Fitting an antibody Fv to a putative monooxygenase

How does an antibody grip a surface where small alanines and exposed backbone lie beside acidic groups and a few larger hydrophobic side chains? Nonpolar atoms need a close fit, while polar atoms need partners to replace the water they lose. That is the problem posed by this site on a putative monooxygenase from Paracoccaceae.

The target sequence, possibly one domain of the protein, is: MALTILAQVRAVSGTEDQTRAEMTKLLAPTRAEAGCLFYDFYADNNDPCLFLFFEEWESRAHLEAHLQSPHLQACRAATADLGLTWVVNELSKVE

The starting Fv, our first working design, is: VH: QVQLVESGGGVVQPGRSLRLSCASSGFDFEDHIMHWVRQPPGKGLEWVAFIYSDGDRKYYSDSVKGRFTISRDNSKNTVYLQMNSLRAEDTALYYCARLDALDEDGGAEPYWGQGTLVTVSS VL: EIVLTQSPSSLSASVQDRVTITCRASQVIDITLAWFQQKPGKAPKLLIYAADKLVSGVPSRFRGSGSGTDFTLTISSLQPEDFATYYCQQKDRFSRTFGGGTKVDIK

This is the structural model for those sequences.
């Protein structure tokens, strides 16, 4: 079954431009992964430190391949010192 | 072993209908998007349609939109293509495919059936 | 709908030649482009995905490049088994269109 993911990333104040730049680099390579159904990145209109990914993966195996991808690992390395906090929800559609 | 077996092709007159089936085995069918791709004899590949695993989200090429309907029955591991108002330009070998399958290393490894031939001729 | 235009539609080449095939998209598609090889009577075989990622087991003489709208498949030293028709394909949320194909024939 397809997996719906909502990932919230919160930047420390003063790092939001760097955070946005590094996360934006994920978009093209992630969308090109097998089983990436969509991968959308949002900035909150009121809180400049808050960003969200809205994602759908064809299966858990596809999501696990994404979590081990070189581009995601590169993003983790590039943002390691920024103090980012993440909240990740795996969701089921109610209606 | 992954298998995709198309059936239901044949010779029909313009304006008539056919229904294609693709029976699958060797994978968790309900976890996968399924595609139809066609190839007219001696010509190039043309994407026709795909359907999400939920069976509700369906997308079509402009050349078939409004005439063809893709559907699936996850309990039977089968994807279907209902082809209405057939035209001569719909003559093609119709493939069922899994275009987003992964290999062991997380890379892409698509699977194709052998195809079923549809000939639209008067 | 996204249109992919391949060039050339056919070419003739000799074994060990360098072959270059191009694919141009009607809209920006970043790197969501694949290359398939098809021999007569066979289903297509994936060579490259994500513009430049070589599929496991595909010879390294195949190389993909490009991003945005302009993409290239290069075969650095053509082998007898490489005479085939090549297709680019884009991946979009709503479509999976193919290019028109490039037939590579023996000279």
């Amino acid at each position: 079954m397809a997996l719906t993911i909502l990932a919230q990333v919160r930047a420390v104040s003063g790092t939001e431009d760097q955070t946005r730049a590094e996360m934006t680099k994920l978009l093209a390579p992630t969308r090109a992964e097998a089983g990436c159904l969509f991968y959308d990145f949002y900035a909150d209109n009121n809180d400049p430190c808050l960003f969200l990914f809205f994602e759908e993966w064809e299966s858990r195996a596809h999501l696990e391949a994404h979590l081990q991808s070189p581009h995601l690992q590169a993003c983790r390395a590039a943002t390691a010192d920024l103090g980012l906090t993440w909240v990740v929800n795996e969701l089921s559609k109610v209606e | 072993q992954v298998q995709l077996v198309e059936s239901g092709g044949g010779v029909v007159q313009p304006g008539r209908s056919l229904r294609l089936s693709c029976a699958s085995s060797g994978f968790d069918f309900e976890d996968h998007i399924m595609h139809w791709v066609r190839q007219p004899p001696g010509k190039g590949l043309e994407w026709v349609a795909f359907i999400y695993s939920d069976g509700d989200r369906k997308y079509y090429s402009d050349s078939v939109k409004g005439r063809f309907t893709i559907s699936r029955d996850n309990s039977k591991n089968t994807v279907y293509l209902q082809m209405n108002s057939l035209r001569a330009e719909d003559t093609a070998l119709y493939y069922c495919a899994r275009l987003d399958a992964l290999d062991e290393d997380g890379g892409a490894e698509p699977y194709w059936g052998q195809g079923t031939l549809v000939t639209v001729s008067s | 709908e996204i249109v992919l235009t391949q060039s050339p539609s056919s070419l003739s080449a000799s074994v060990q030649d360098r072959v270059t095939i191009t694919c141009r998209a009607s809209q920006v598609i970043d790197i969501t482009l694949a290359w398939f090889q098809q021999k007569p009577g066979k289903a297509p075989k994936l060579l490259i995905y994500a513009a430049d990622k070589l599929v496991s087991g595909v010879p390294s003489r195949f190389r993909g490049s490009g991003s945005g709208t302009d993409f290239t498949l290069t075969i650095s030293s053509l082998q007898p088994e490489d005479f085939a028709t090549y297709y680019c394909q884009q991946k979009d949320r709503f479509s999976r269109t193919f290019g028109g194909g490039t037939k590579v024939d023996i000279k």

All structures and binding outcomes here are computed predictions, with no experimental measurements behind them. Numbering runs sequentially along each chain and follows no antibody scheme. Binder residues are marked VH or VL, and unmarked residues belong to the target.

Does predicted binding survive VH I33T intact? No, it weakens sharply. VH Ile33, in CDR-H1, rests against the target's Leu37 and Glu58, and its backbone hydrogen-bonds to Glu58. With threonine, the complex cannot be modelled reliably. Threonine keeps the branched shape but is shorter and carries a hydroxyl, which plausibly makes it a poor neighbour for leucine. The candidate is dropped.

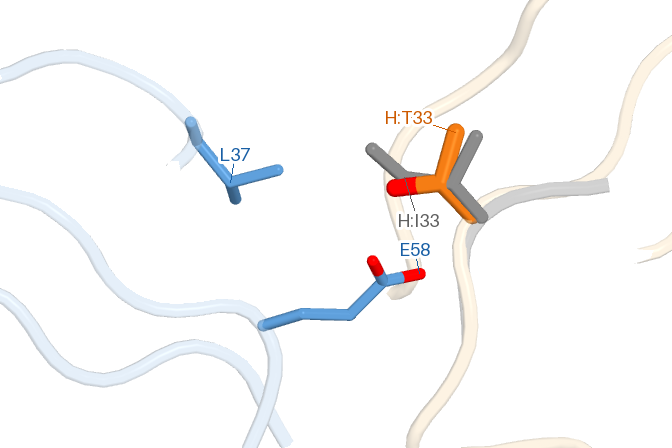
VH I33T is shown with the old side chain in gray, the new one in orange, and target Leu37 and Glu58 in blue. Dashes in these pictures mark polar contacts in a single prediction; some don't hold up in repeat predictions, and the text doesn't count them.

Relative to the working design, would VH G106R be expected to raise or lower binding? Lower it, most likely. Neither residue holds a steady contact with the target from this CDR-H3 position, but nearby VH Leu102 loses its packing against Ala34. Replacing a flexible glycine may alter the loop's shape, so the cost could be indirect. Glycine stays.

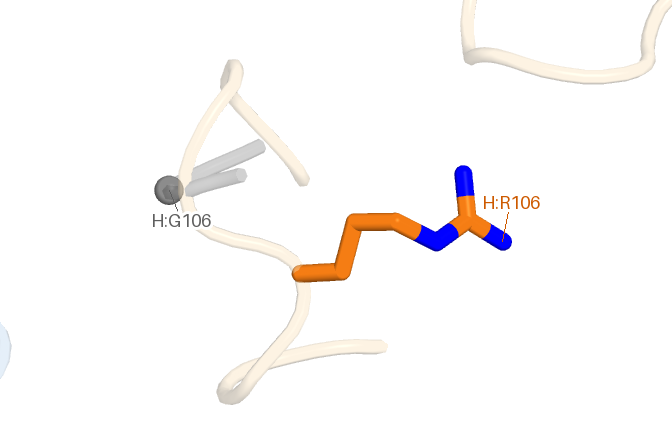
VH G106R is shown with the old binder laid onto the new pose and no target residue close enough to draw.

Is VL D30I predicted to improve on the working design? No, it is a large step backward. VL Asp30, in CDR-L1, lies against Ala28 on a target helix. Isoleucine might seem a natural partner for alanine, yet the candidate finds no dependable binding position. The original contact does not explain so large a loss, and aspartate is retained.

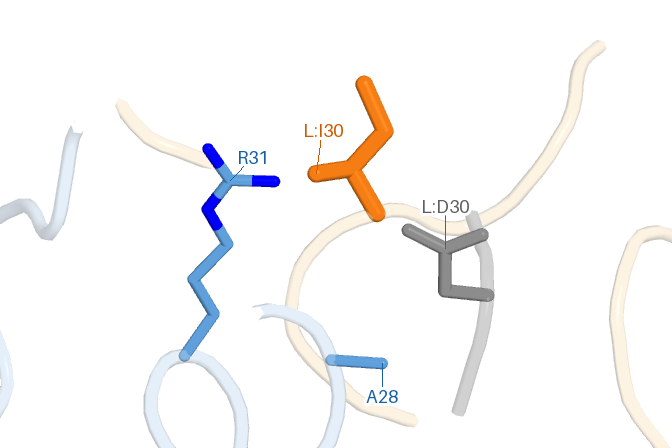
VL D30I is laid onto the earlier design's pose beside target Ala28 and Arg31.

Does modelled binding hold up under VL F94Y? Yes, and it improves. The mutation adds a hydroxyl to an aromatic ring in CDR-L3, allowing it to hydrogen-bond. Neither ring touches the target consistently in this comparison, however, so the contacts leave the gain unexplained. This candidate becomes the working design.

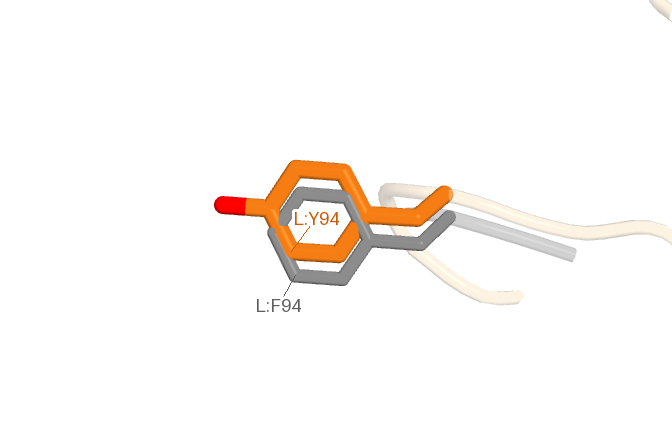
VL F94Y is shown with no target residue near enough to draw.

Would VH L102F together with VL D30S be expected to raise or lower binding? Lower it, most likely, and by a lot. VH Leu102, in CDR-H3, sits against Ala34 and His62, while VL Asp30 meets Ala28. No trustworthy complex emerges once both change. Phenylalanine may be too bulky for the leucine's place, or the aspartate's charge may matter, but the pair cannot separate these possibilities. Neither mutation is kept.

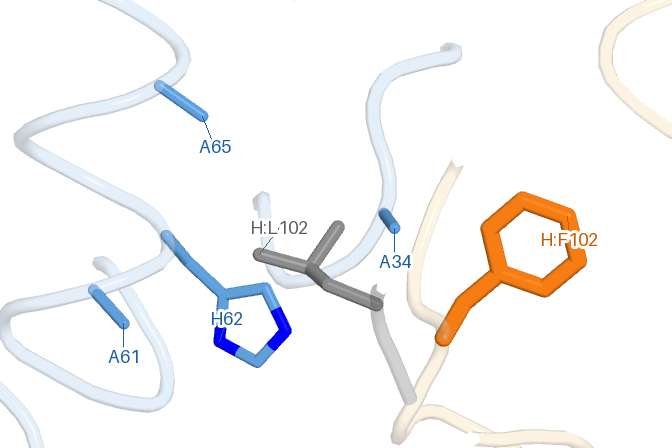
VH L102F is shown among target Ala34, Ala61, His62 and Ala65.

Is VL K91R a predicted improvement? No, it is a major setback. From CDR-L3, VL Lys91 donates hydrogen bonds to the backbone of Glu33 and Cys36. Arginine makes no lasting target contact, and the bond from VH His32 to Glu58 also disappears. Since the charge is unchanged, the likely difficulty is geometry: a compact ammonium group may fit this target loop where a broad guanidinium cannot. Lysine stays.

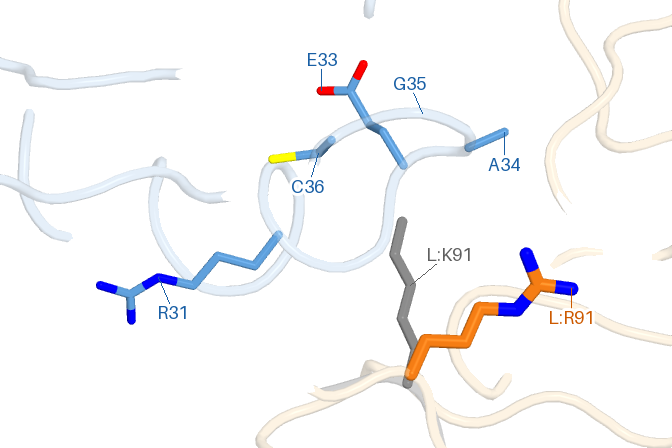
VL K91R is shown beside target Arg31 and the stretch from Glu33 to Cys36.

Does computed binding come through VH Y52R intact? No, it weakens greatly. VH Tyr52, in CDR-H2, leans on Leu37. Arginine preserves that contact and adds a salt bridge to Glu56, although VH His32 loses its bond to Glu58. The new bridge may not repay the loss of the ring, especially as VH Arg57 already offers Glu56 a positive partner. The candidate is set aside.

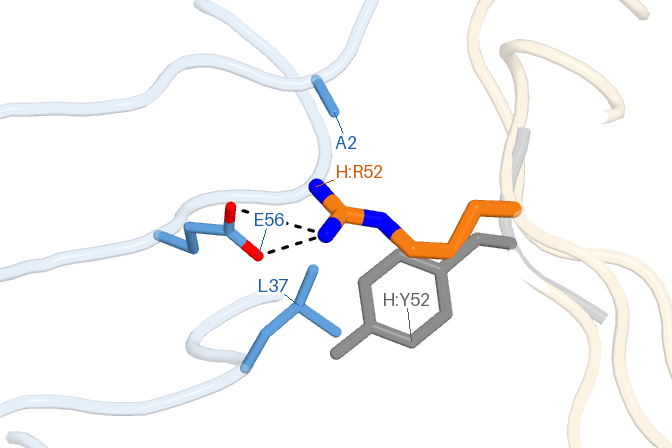
VH Y52R is shown with target Ala2, Leu37 and Glu56.

Should VH E30G with VH G106F be expected to raise or lower binding? Lower it, most likely. VH Glu30, in CDR-H1, only grazes Met1, whereas glycine makes a backbone-to-backbone hydrogen bond with it. VH Gly106 just brushes Ala65 in the current model, whereas phenylalanine packs against it. These apparent gains do not explain the decline. Adding a glycine to one loop and removing one from another may carry conformational costs. Both mutations are dropped.

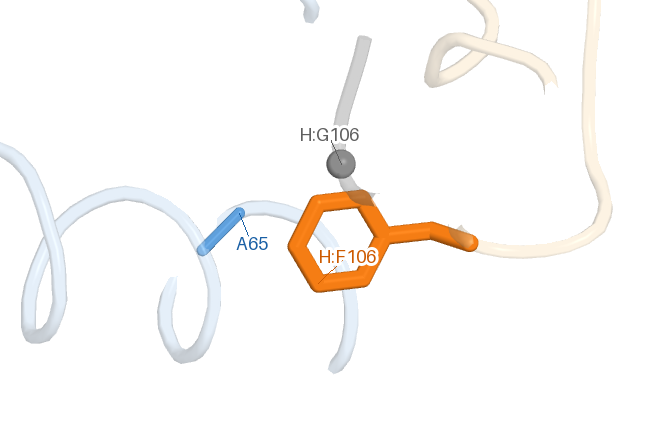
VH G106F is shown near target Ala65, with the old binder laid onto the new pose.

Is the combination of VH R57Y and VL I31W predicted to beat the working design? No, it falls far behind. VH Arg57, in CDR-H2, forms a salt bridge with Glu56, and VL Ile31, in CDR-L1, covers Ala28, Pro29 and Ala32. The candidate cannot be placed on the target with confidence. Tyrosine removes a complementary charge and tryptophan may crowd the helix, so either could be responsible. Neither goes forward.

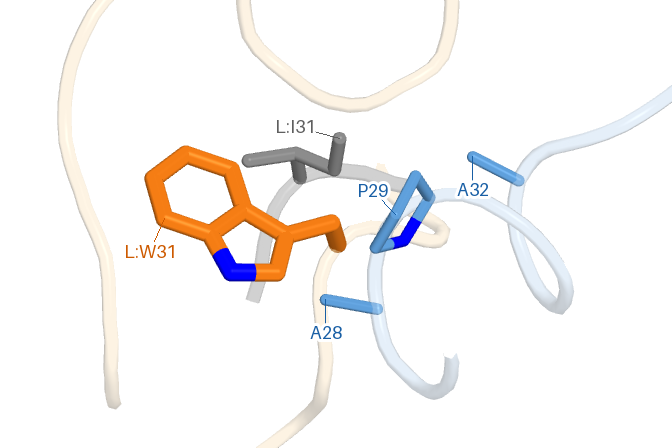
VL I31W is shown beside target Ala28, Pro29 and Ala32.

Does predicted binding survive VL I31M? Yes, roughly intact. Methionine keeps the contact with Ala28 but gives up Pro29 and Ala32, and VL Lys91 loses its bond to Cys36. Meanwhile, VH Tyr52 gains a hydrogen bond to Glu56, and VL Asp30 gains a salt bridge to Arg31. A flexible nonpolar side chain seems to permit a roughly even trade. With no clear advantage to methionine, isoleucine stays.

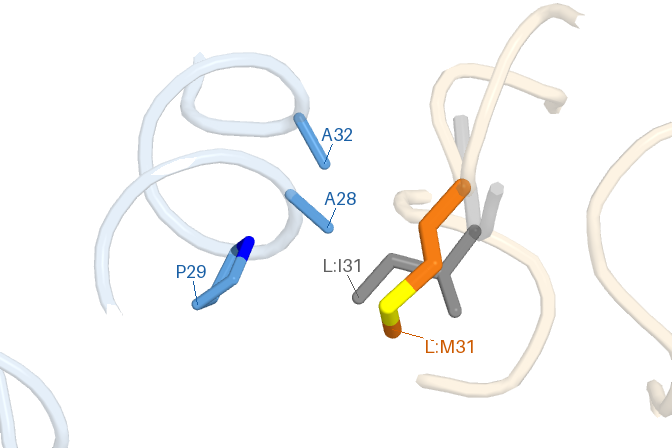
VL I31M is shown beside target Ala28, Pro29 and Ala32.

Would VH D31E with VH I33V be expected to raise or lower binding? Raise it, most likely. In CDR-H1, VH Glu31 keeps the aspartate's hydrogen bond to the Met1 backbone but not its packing against Ser59. VH Val33 preserves the isoleucine's contacts with Leu37 and Glu58, including the backbone bond. Elsewhere, VH Tyr52 now packs against and hydrogen-bonds to Glu56, VH Arg57 bonds to Thr4, and VL Lys91 releases Cys36.

The pair may let CDR-H2 settle more favorably, though neither mutation can take the credit alone. Valine is close to threonine in size, which suggests that polarity was the trouble with VH I33T. Both mutations join VL F94Y in the working design.

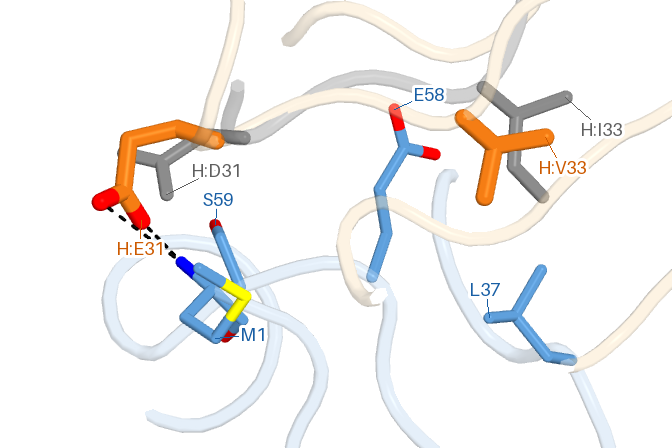
VH I33V and VH D31E are shown with target Met1, Leu37, Glu58 and Ser59.

Is VL Y94S predicted to be an improvement? No, it is a long step backward. In the updated working design, VL Tyr94 does reach the target, lying against Phe38 and hydrogen-bonding to Glu56. Serine yields no reliable complex. It retains a hydroxyl but lacks the ring's surface and reach, which suggests that a hydroxyl alone is insufficient. Tyrosine stays.

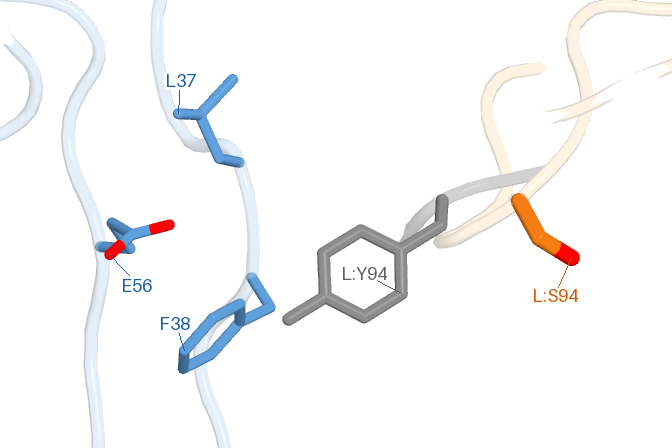
VL Y94S is shown with target Leu37, Phe38 and Glu56.

Does modelled binding withstand VL I31E? No, it weakens severely. VL Ile31 at this stage touches Ala28 and Ala32, while glutamate touches only Ala28. VH Tyr52 also loses its hold on Glu56, and VH Arg57 its bond to Thr4. Methionine was tolerated with similarly reduced packing, so the likelier problem is a carboxylate pressed against a nonpolar helix face. The mutation is discarded.

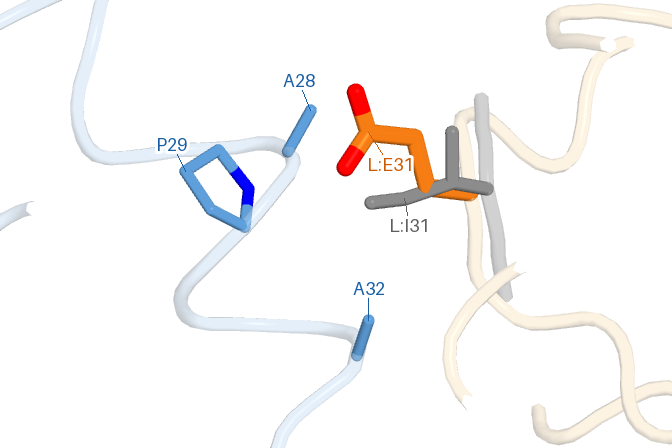
VL I31E is shown beside target Ala28, Pro29 and Ala32.

Compared with the working design, would VH A108I be expected to raise or lower binding? Raise it, most likely. VH Ala108, in CDR-H3, scarcely reaches Ala34. Isoleucine packs against it, and VH Asp100 gains a hydrogen bond to the Gly35 backbone. The larger nonpolar side chain probably fills spare room and steadies one loop against the other. This mutation enters the working design.

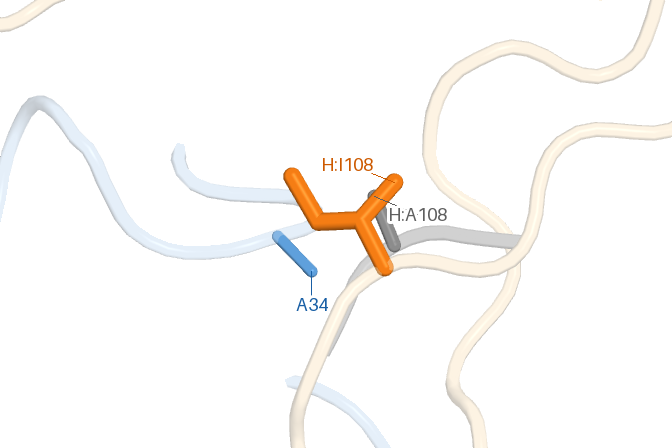
VH A108I is shown next to target Ala34.

Is VH Y52G with VH G107T predicted to be an improvement? No, a step backward. Glycine removes the tyrosine's packing against Leu37 and Glu56 and its hydrogen bond to Glu56. In CDR-H3, threonine loses the glancing contact that VH Gly107 has with Ala34. Packing also lapses between VH Val33 and Leu37, VH Ser53 and Met1, and VH Leu102 and Ala65. VH Phe50 and VL Tyr94 now meet Leu37, and VL Lys91 regains Cys36, perhaps cushioning the loss. The missing ring is a plausible cause, but it is not tested alone. Both mutations are dropped.

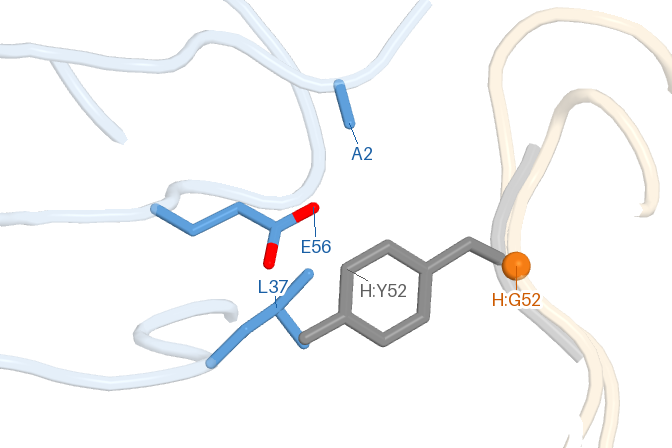
VH Y52G is shown with target Ala2, Leu37 and Glu56.

Does computed binding survive VH V33G together with VH L102P? No, it falls steeply. Where VH Val33 engages Leu37 and Glu58, glycine only skims Glu58. Where VH Leu102 now spans Ala34, Ala61, His62 and Ala65, proline retains only His62. VH His32 lets go of Glu58, and VH Asp100 loses its Ala34 packing and Gly35 bond. Contacts gained from VL Lys91 to Cys36 and VL Tyr94 to Leu37 do not make up the difference. Both mutations remove nonpolar surface and change backbone freedom, so both may contribute. Neither is kept.

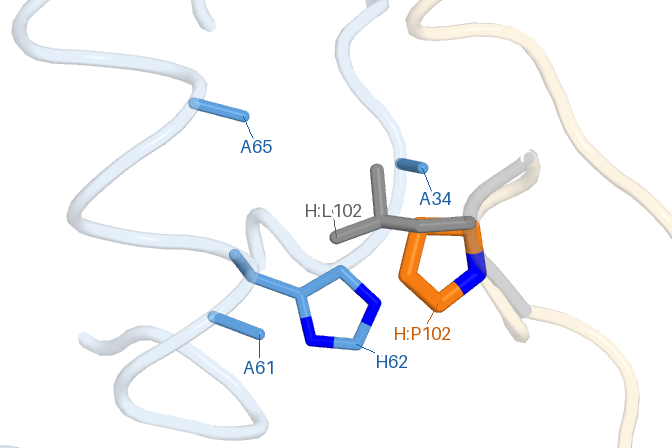
VH L102P is shown among target Ala34, Ala61, His62 and Ala65.

Would VH D100N be expected to raise or lower binding? Neither; it would likely leave binding about the same. VH Asp100, in CDR-H3, sits near the similarly charged Glu58. Asparagine removes that repulsion while keeping the Ala34 packing and the backbone bond to His62. It loses the Gly35 contacts, however, while VH His32 releases Glu58 and VH Leu102 leaves Ala61 and Ala65. Electrostatic relief and lost contacts may cancel, and aspartate stays.

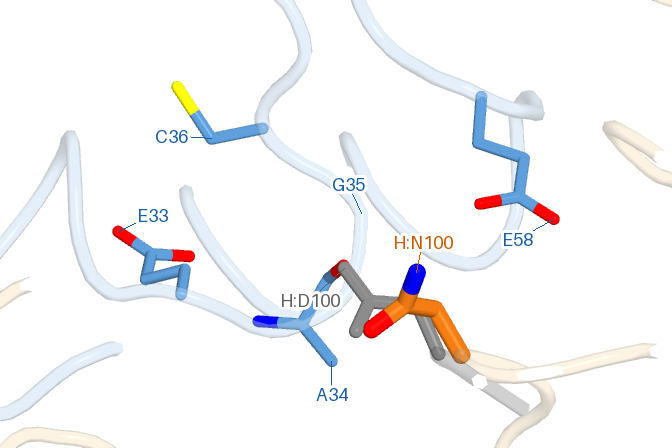
VH D100N is shown with target Glu33, Ala34, Gly35, Cys36 and Glu58.

The best design overall carries VH D31E, VH I33V, VH A108I and VL F94Y. It is predicted to bind far better than the starting Fv, and its interface is modelled with confidence.

Its sequence is: VH: QVQLVESGGGVVQPGRSLRLSCASSGFDFEEHVMHWVRQPPGKGLEWVAFIYSDGDRKYYSDSVKGRFTISRDNSKNTVYLQMNSLRAEDTALYYCARLDALDEDGGIEPYWGQGTLVTVSS VL: EIVLTQSPSSLSASVQDRVTITCRASQVIDITLAWFQQKPGKAPKLLIYAADKLVSGVPSRFRGSGSGTDFTLTISSLQPEDFATYYCQQKDRYSRTFGGGTKVDIK

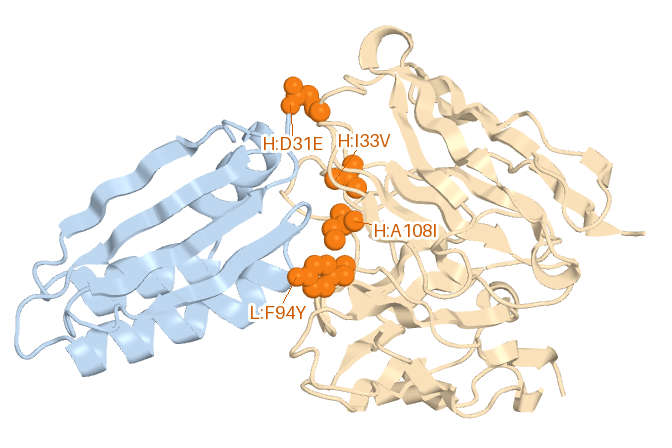
The final complex shows the target in pale blue and the binder in pale orange, with side chains that differ from the start as orange spheres.

What, then, does this target want from a binder? The predictions favor medium-sized aliphatic side chains on its nonpolar patches: VH Val33 against Leu37, VH Leu102 between Ala34 and the helix bearing His62, VH Ile108 against Ala34, and VL Ile31 against Ala28 and Ala32. Methionine is a tolerated alternative at VL position 31. They also favor tyrosine at VH position 52, beside Leu37 and Glu56, and at VL position 94, although that ring's contacts vary and are not steady in the final model.

Among polar groups, the predictions favor VL Lys91 for bonding to the Glu33 backbone, and keeping VL Asp30 beside Ala28. VH position 100 accepts aspartate or asparagine. The final model also has salt bridges from VH Arg57 to Glu56 and VL Arg93 to Asp40, and hydrogen bonds from VH Glu31, VH His32 and VH Ser53 to Met1, Glu58 and Ala2 respectively, though no candidate changes any of these binder residues alone.

The predictions disfavor threonine at VH position 33, negative charge at VL position 31, arginine in place of VL Lys91, and loss of either tyrosine ring. Every candidate that replaces VH Gly106 or VH Leu102 also fares worse, although most carry a second mutation. An added salt bridge or packing contact does not guarantee better predicted binding here, and the favored changes are modest ones that preserve each side chain's chemical character while adjusting its fit.